Mutations in a minibinder against a HIRAN domain-containing protein

The target is a HIRAN domain-containing protein from Actinomycetes.

Target sequence: MTILLARPVRGVSVRSRKSPGNCAPDWGYAVVDFEPIPDGESSSVEFACAPCHDTELNDALAEGGLIELAGTGTHDPGRRRGEPVSARVVVRVIQQAEVDSCAAVYRGLGVLAVREMLNCLDQDRAPQPIITRISIGFRP

Starting binder sequence: MTEEQKKEIVKRLAEKDTGKPIEAEYDEDSPYKWVFKYDEEEDVYLAQVYKKGSDFWLYALELESIEKLKNFLKNQ

A model of the two together, with the target as the first chain:
Amino acid sequence: MTILLARPVRGVSVRSRKSPGNCAPDWGYAVVDFEPIPDGESSSVEFACAPCHDTELNDALAEGGLIELAGTGTHDPGRRRGEPVSARVVVRVIQQAEVDSCAAVYRGLGVLAVREMLNCLDQDRAPQPIITRISIGFRP
Amino acid sequence: MTEEQKKEIVKRLAEKDTGKPIEAEYDEDSPYKWVFKYDEEEDVYLAQVYKKGSDFWLYALELESIEKLKNFLKNQ
Repeated sequence: MTILLARPVRGVSVRSRKSPGNCAPDWGYAVVDFEPIPDGESSSVEFACAPCHDTELNDALAEGGLIELAGTGTHDPGRRRGEPVSARVVVRVIQQAEVDSCAAVYRGLGVLAVREMLNCLDQDRAPQPIITRISIGFRP
Repeated sequence: MTEEQKKEIVKRLAEKDTGKPIEAEYDEDSPYKWVFKYDEEEDVYLAQVYKKGSDFWLYALELESIEKLKNFLKNQ
């Protein structure tokens, strides 16, 4: 059974802060909207902004979001296992730090954006900014 | 996570105790756990995800107030 969005959830802001003493790239920032789509359509990701020139970051954000929507996290650390959710994902902002950004961080941000969206629907509330610290070994 | 654990987490962290972090179940029979602590240096609460048996956290959420901590726990 696939869950459909009853309403859009817009302005989901996810940020990974540079941790003091962490040498690995751990900075990232994105803002994402989640829009309803008709039953029977597959989730998609579109960039309504200038994407990162390092395209692997854009791909990682999209991958993290789509995998978390699918709810297939039984084999991935820190991933959701649950009913599939269908949504059109619209990236409004994505930014990179040339030295401090990597794909693993953006994949994690995609995951967290979906979780906040689902929490907003469950609690009938607006998104709150998500501020995280992603450690060196995190593999979503 | 039980409602009693949630109340204990809120009570201890509201005191900004820098003692032992508080562990909680991430999910039933999960290889992961939550670790909650107060970060005195940044004056924020941290909800960290650890793999059981590991010394390293995978990621942490920064919760700037006790109210944000309470809201986070409602989802757990």

All structures and binding outcomes described here are computed, not measured in a laboratory.

Step 1. What happens on mutating binder lysine 51 to glutamate in strand 3 and alanine 60 to aspartate in strand 4? Their original contacts are unknown, since the starting design cannot be reliably placed on the target.

Result: The pair is predicted to improve binding, and this design becomes the incumbent, the best so far and the base for further mutations. Asp60 forms salt bridges with target Arg17 and Arg133, and backbone hydrogen bonds with Thr132 and Arg133. Glu51 finds no steady partner. Charge pairing plausibly helps, though the two mutations are not tested separately.

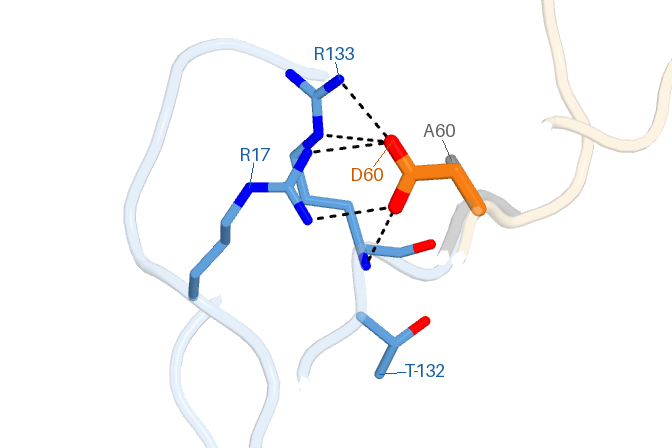
Alanine 60 to aspartate near target Arg17, Thr132 and Arg133, with the old side chain gray, the new one orange and target residues blue. Dashes in these pictures mark polar contacts in a single prediction; the description keeps to bonds found in a majority of the models.

Step 2. What comes of changing lysine 68 to serine in helix 2, where the lysine grazes target Gln128 and Pro129?

Result: This is a far better predicted binder and becomes the incumbent. The Ser68 backbone hydrogen-bonds to target Gln128, and binder Asp27, Trp57 and Asn71 gain contacts with target His75, Ser135 and Arg125 respectively, although some contacts with target Pro77 go. A small side chain may let the helix settle closer.

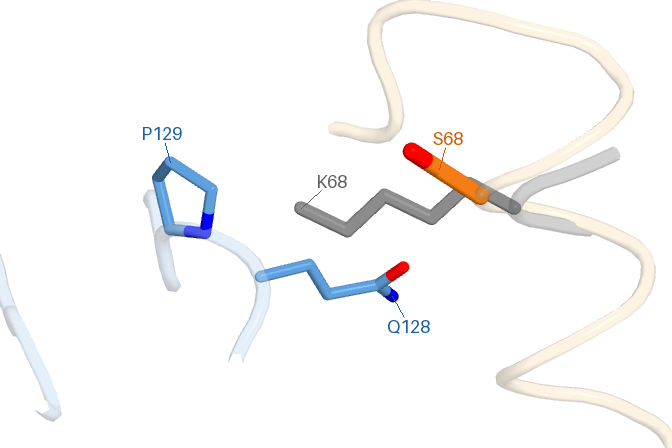
Lysine 68 to serine, with target Gln128 and Pro129.

Step 3. How does tyrosine 32 to asparagine fare in strand 2, where the ring rests on target Pro77?

Result: It is predicted to impair binding. Asn32 still meets the proline, but contacts with target His75, Ile131 and Gln128 are lost elsewhere. The ring may help hold the binder's orientation.

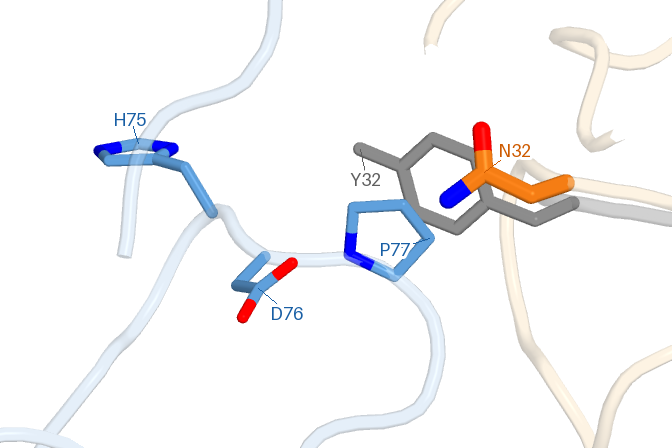
Tyrosine 32 to asparagine, with target His75, Asp76 and Pro77.

Step 4. What about leucine 63 to phenylalanine, at a strand 4 position with no lasting target contact?

Result: The design is a better predicted binder and takes over as incumbent. Phe63 only brushes target Gln128, while binder Leu61 now packs against target Leu112. The benefit may be indirect, through packing within the binder.

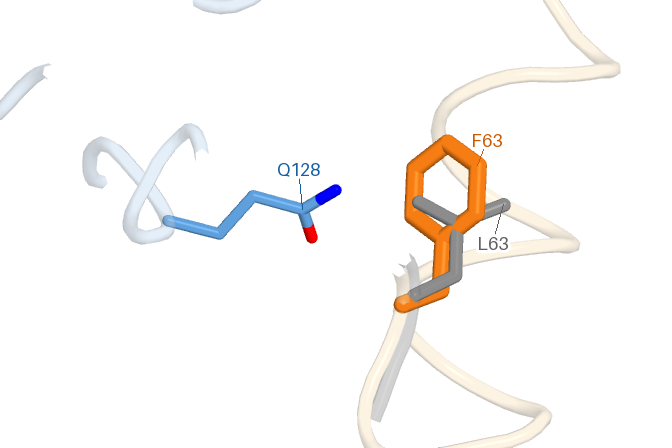
Leucine 63 to phenylalanine, with target Gln128.

Step 5. Does alanine 47 to glutamine matter in strand 3, where the alanine has no steady target partner?

Result: It is predicted to impair binding greatly. Gln47 also stays off the target, while binder Tyr59 loses its hydrogen bond to target Arg115 and binder Trp57 gains contact with target Ile134. These shifts hardly explain the drop; the larger polar group may disturb the fold.

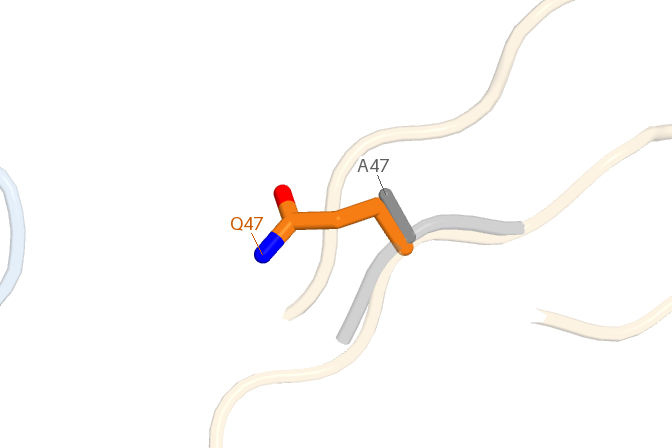
Alanine 47 to glutamine, with no target residue close enough to draw.

Step 6. What follows from combining aspartate 60 to alanine with asparagine 71 to glutamate? Asp60 bonds to target Thr132 and Arg133. Asn71, in helix 2, lies against target Arg125 and hydrogen-bonds to Gln128 and, through its own backbone, Gln123.

Result: This is a far poorer predicted binder. Ala60 keeps its backbone bonds but loses the salt bridge to target Arg133, which pairs with binder Asp39 instead. Glu71 trades the hydrogen bonds for a salt bridge to target Arg125. Either mutation could contribute.

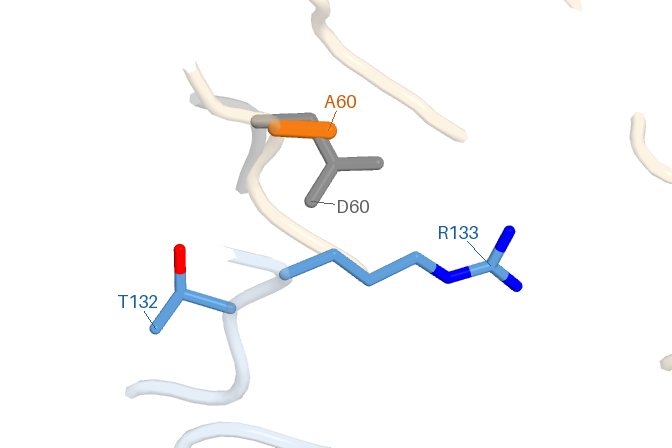
Aspartate 60 to alanine, with target Thr132 and Arg133.

Step 7. How does tyrosine 32 to asparagine behave now that the incumbent carries Phe63 and Tyr32 lies against target Asp76 and Pro77?

Result: It is again predicted to impair binding. Asn32 has no stable target contact, suggesting that a short amide covers this loop less well than a ring.

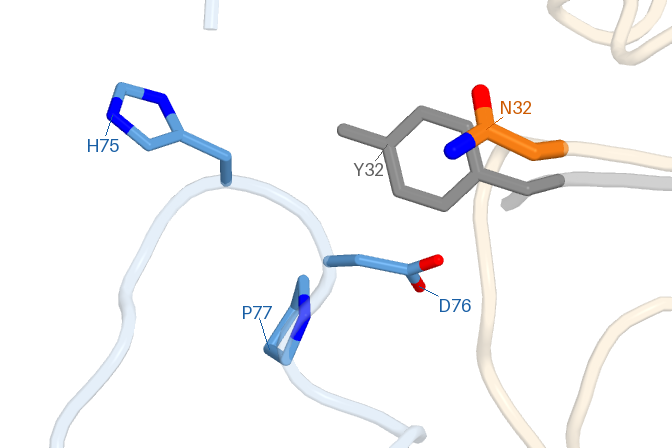
Tyrosine 32 to asparagine, beside target His75, Asp76 and Pro77.

Step 8. What if lysine 7 to glutamate accompanies asparagine 71 to glutamate? Lys7, in helix 1, has no steady target contact, whereas Asn71 meets target Gln123, Arg125 and Gln128.

Result: The pair gives a poorer predicted binder. Glu7 stays unengaged, Glu71 keeps only a salt bridge to target Arg125, and binder Asn75 loses its hydrogen bond to target Gln123. The contacts point toward position 71 without isolating it.

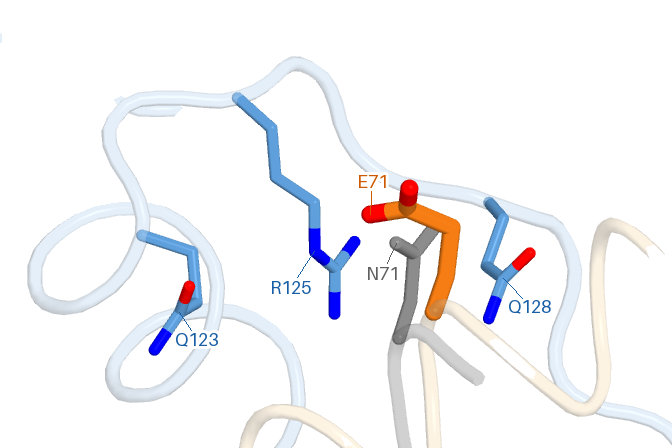
Asparagine 71 to glutamate, with target Gln123, Arg125 and Gln128.

Step 9. What does asparagine 71 to glutamine do, lengthening the amide that bonds to target Gln128?

Result: Predicted binding is impaired. Gln71 merely skims target Arg125 and Gln128, so the extra length probably misplaces the amide.

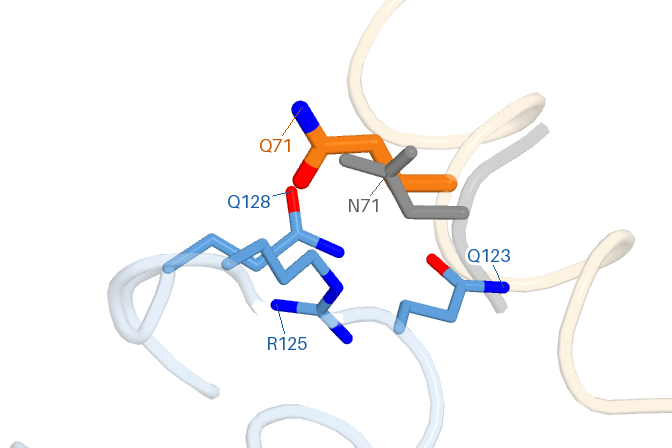
Asparagine 71 to glutamine, with target Gln123, Arg125 and Gln128.

Step 10. How do asparagine 71 to aspartate and lysine 74 to glutamine fare together? Both original helix 2 residues contact target Gln123, with Asn71 also reaching Arg125 and Gln128.

Result: They are predicted to impair binding severely. Asp71 has only faint contact with target Arg125 and Gln128, as Gln74 has with target Gln123. The helix's grip probably loosens, but each mutation's share is unknown.

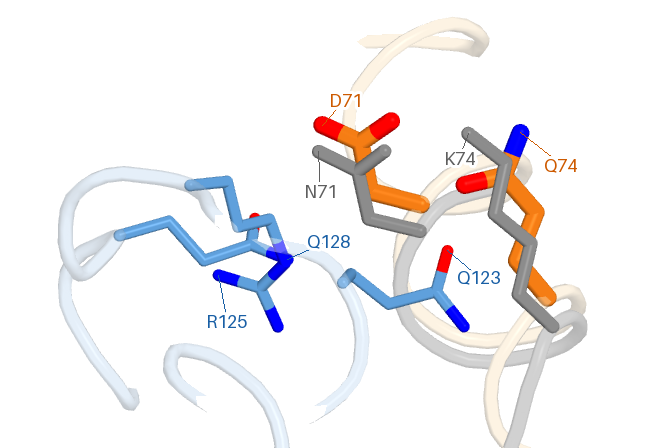
Asparagine 71 to aspartate and lysine 74 to glutamine, with target Gln123, Arg125 and Gln128.

Step 11. What is the effect of glutamine 48 to serine in strand 3, where the glutamine lightly touches target Arg133?

Result: Predicted binding is about the same, and the incumbent stays. Ser48 loses that touch and binder Leu58 comes off target Phe138, apparently at little cost.

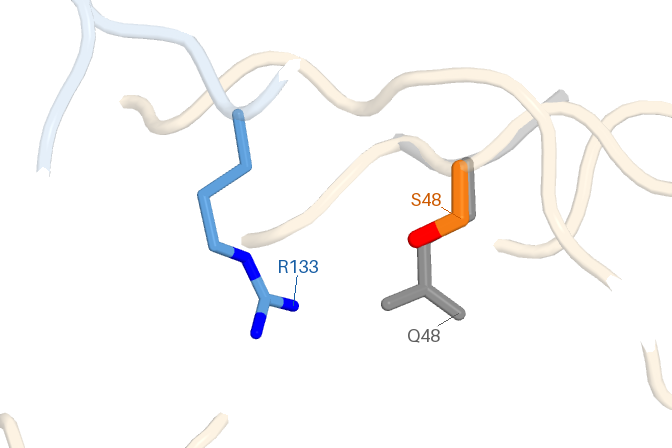
Glutamine 48 to serine, with target Arg133.

Step 12. What about threonine 18 to phenylalanine with aspartate 60 to leucine? Thr18, in a loop, has no regular target partner, while Asp60 engages target Thr132 and Arg133.

Result: This is a much poorer predicted binder. Phe18 makes no steady contact. Leu60 keeps its backbone bonds and packs against target Arg133, but cannot offer a salt bridge or side-chain hydrogen bond. That loss is a plausible cause, although Phe18 may also disturb the binder.

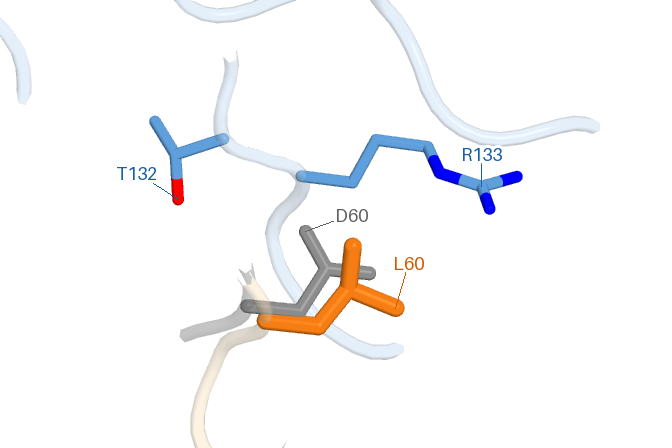
Aspartate 60 to leucine, with target Thr132 and Arg133.

Step 13. What does asparagine 71 to glutamate do alone, at the contact with target Gln123, Arg125 and Gln128?

Result: It is predicted to impair binding. The salt bridge to target Arg125 apparently cannot repay the lost hydrogen bonds. Step 6 shows a larger drop, implying that removing Asp60 does additional harm there.

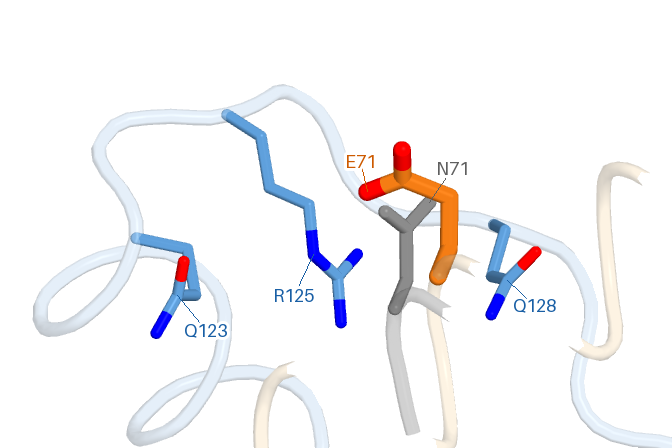
Asparagine 71 to glutamate, beside target Gln123, Arg125 and Gln128.

Step 14. How does the same patch, where Asn71 bonds to target Gln123 and Gln128, respond to asparagine 71 to tryptophan?

Result: The mutant is a far poorer predicted binder. Trp71 rests on target Gln123 and Arg125 without those hydrogen bonds. Taken together, the variants suggest that this site prefers a short, neutral amide.

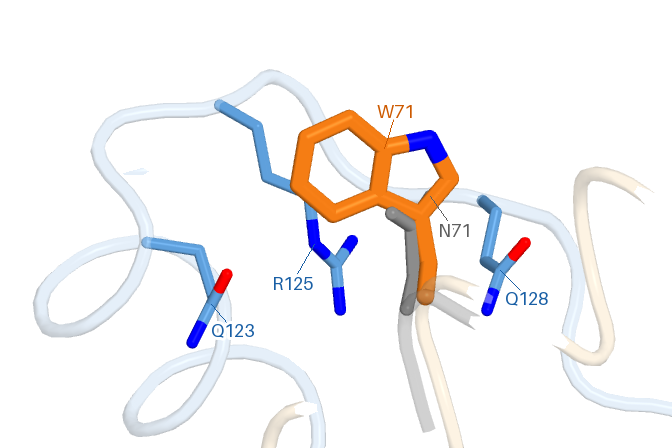
Asparagine 71 to tryptophan, with target Gln123, Arg125 and Gln128.

Step 15. What comes of tyrosine 59 to phenylalanine in strand 4? The tyrosine hydrogen-bonds to target Arg115 and packs against Ile134 and Phe138.

Result: Predicted binding is essentially unchanged, and the incumbent keeps Tyr59. Phe59 retains the packing and adds target Pro77, so the ring probably matters more than the hydroxyl.

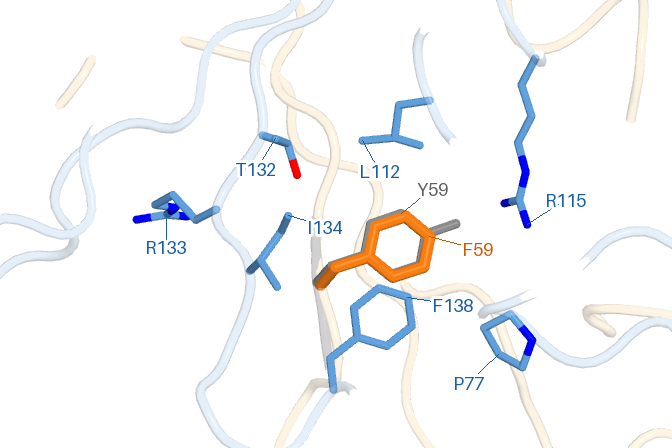
Tyrosine 59 to phenylalanine, with target residues including Pro77, Arg115, Ile134 and Phe138.

Step 16. Does glutamate 28 to serine matter, at a loop position without steady target contact?

Result: Predicted binding stays about level, and the mutation is not kept. Ser28 is likewise unengaged. Binder Leu61 loses contact with target Leu112, suggesting that this contact alone is not decisive.

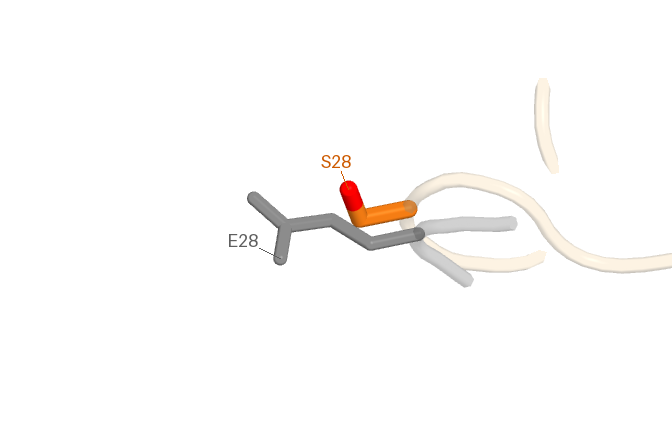
Glutamate 28 to serine, with no target residue near enough to show.

Step 17. What follows from leucine 61 to lysine in strand 4, where the leucine sits against target Leu112?

Result: It is predicted to impair binding greatly, and the binder can no longer be placed with confidence. Burying a charge in hydrophobic surroundings is a likely cause.

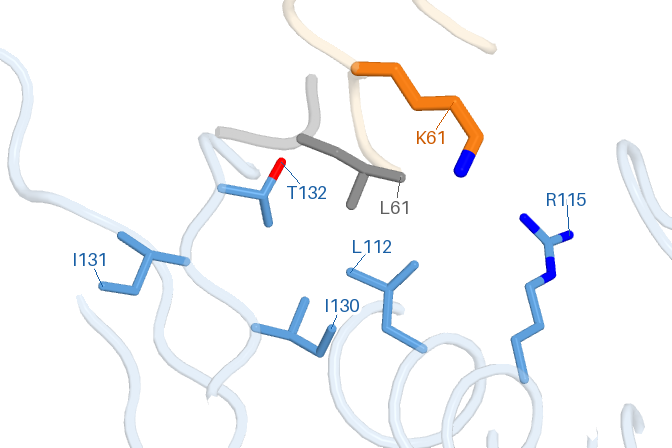
Leucine 61 to lysine, with target Leu112, Arg115, Ile130, Ile131 and Thr132.

Step 18. How does leucine 61 to tyrosine fare at that contact with target Leu112?

Result: This is a poorer predicted binder. Tyr61 lies against target Ile130 instead. Its ring preserves some hydrophobic contact, but may be too bulky or polar to fit as leucine does.

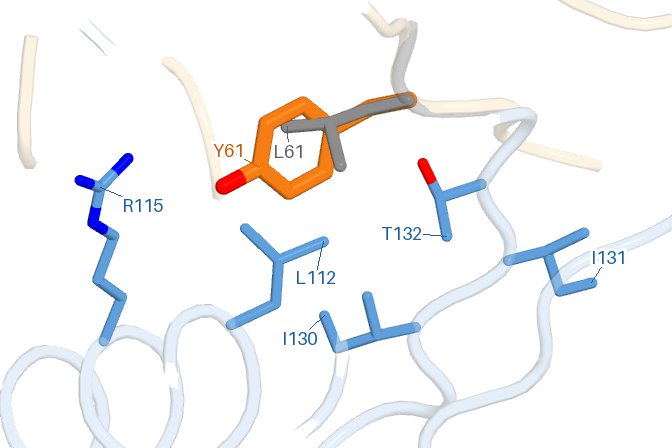
Leucine 61 to tyrosine, with target Leu112, Arg115, Ile130, Ile131 and Thr132.

Step 19. What is the effect of phenylalanine 72 to tyrosine in helix 2, where the ring just reaches target Gln128?

Result: It is predicted to impair binding. Tyr72 keeps that faint touch, and binder Tyr26 gains contact with target Gly78. The contacts do not explain the decline.

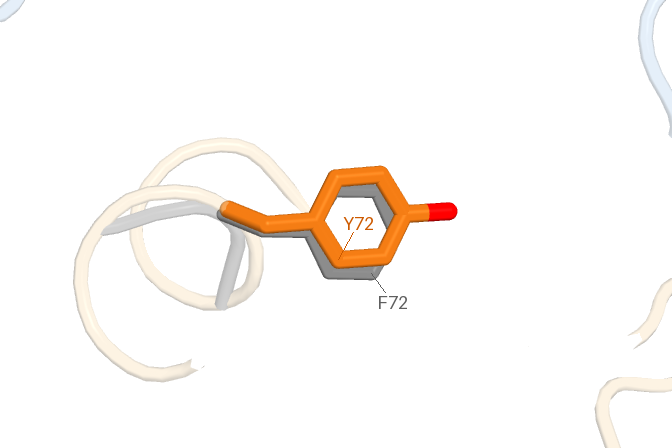
Phenylalanine 72 to tyrosine, with no target residue close enough to draw.

The best design overall is the incumbent from step 4, carrying lysine 51 to glutamate, alanine 60 to aspartate, leucine 63 to phenylalanine and lysine 68 to serine. It is a far better predicted binder than the start, with a confidently modelled interface.

Final binder sequence: MTEEQKKEIVKRLAEKDTGKPIEAEYDEDSPYKWVFKYDEEEDVYLAQVYEKGSDFWLYDLEFESIESLKNFLKNQ

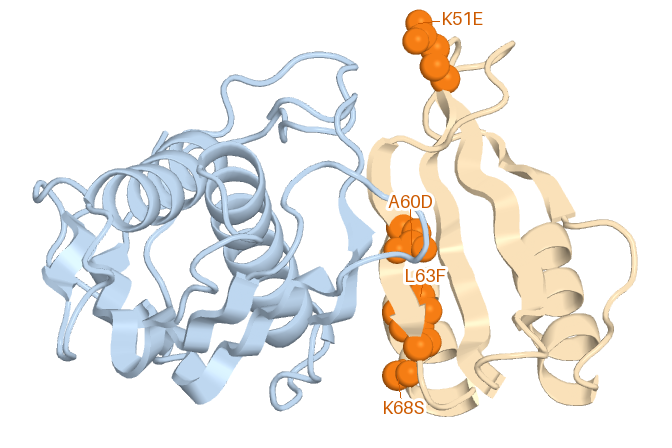
The final complex, with the target pale blue, the binder pale orange and side chains that differ from the start as orange spheres.

What does this target want from a binder? The predictions favor a strand, binder residues 58 to 62, that pairs backbone to backbone with target Ile131, Arg133 and Ser135. Along it they favor an aromatic ring at 59, aspartate at 60 facing target Arg133, and leucine at 61. Binder Glu62, never varied, adds a salt bridge to target Arg17.

In helix 2, they favor a small serine at 68 and asparagine at 71, both beside target Gln128, with binder Lys74 and Asn75 meeting target Gln123. Elsewhere they prefer tyrosine at 32 against target Pro77, and Ala47, Phe63 and Phe72 in the binder despite little or no target contact. They argue against lysine or tyrosine at 61, losing the acid at 60, glutamine at 47, and longer or acidic residues at 71, even when a new salt bridge forms.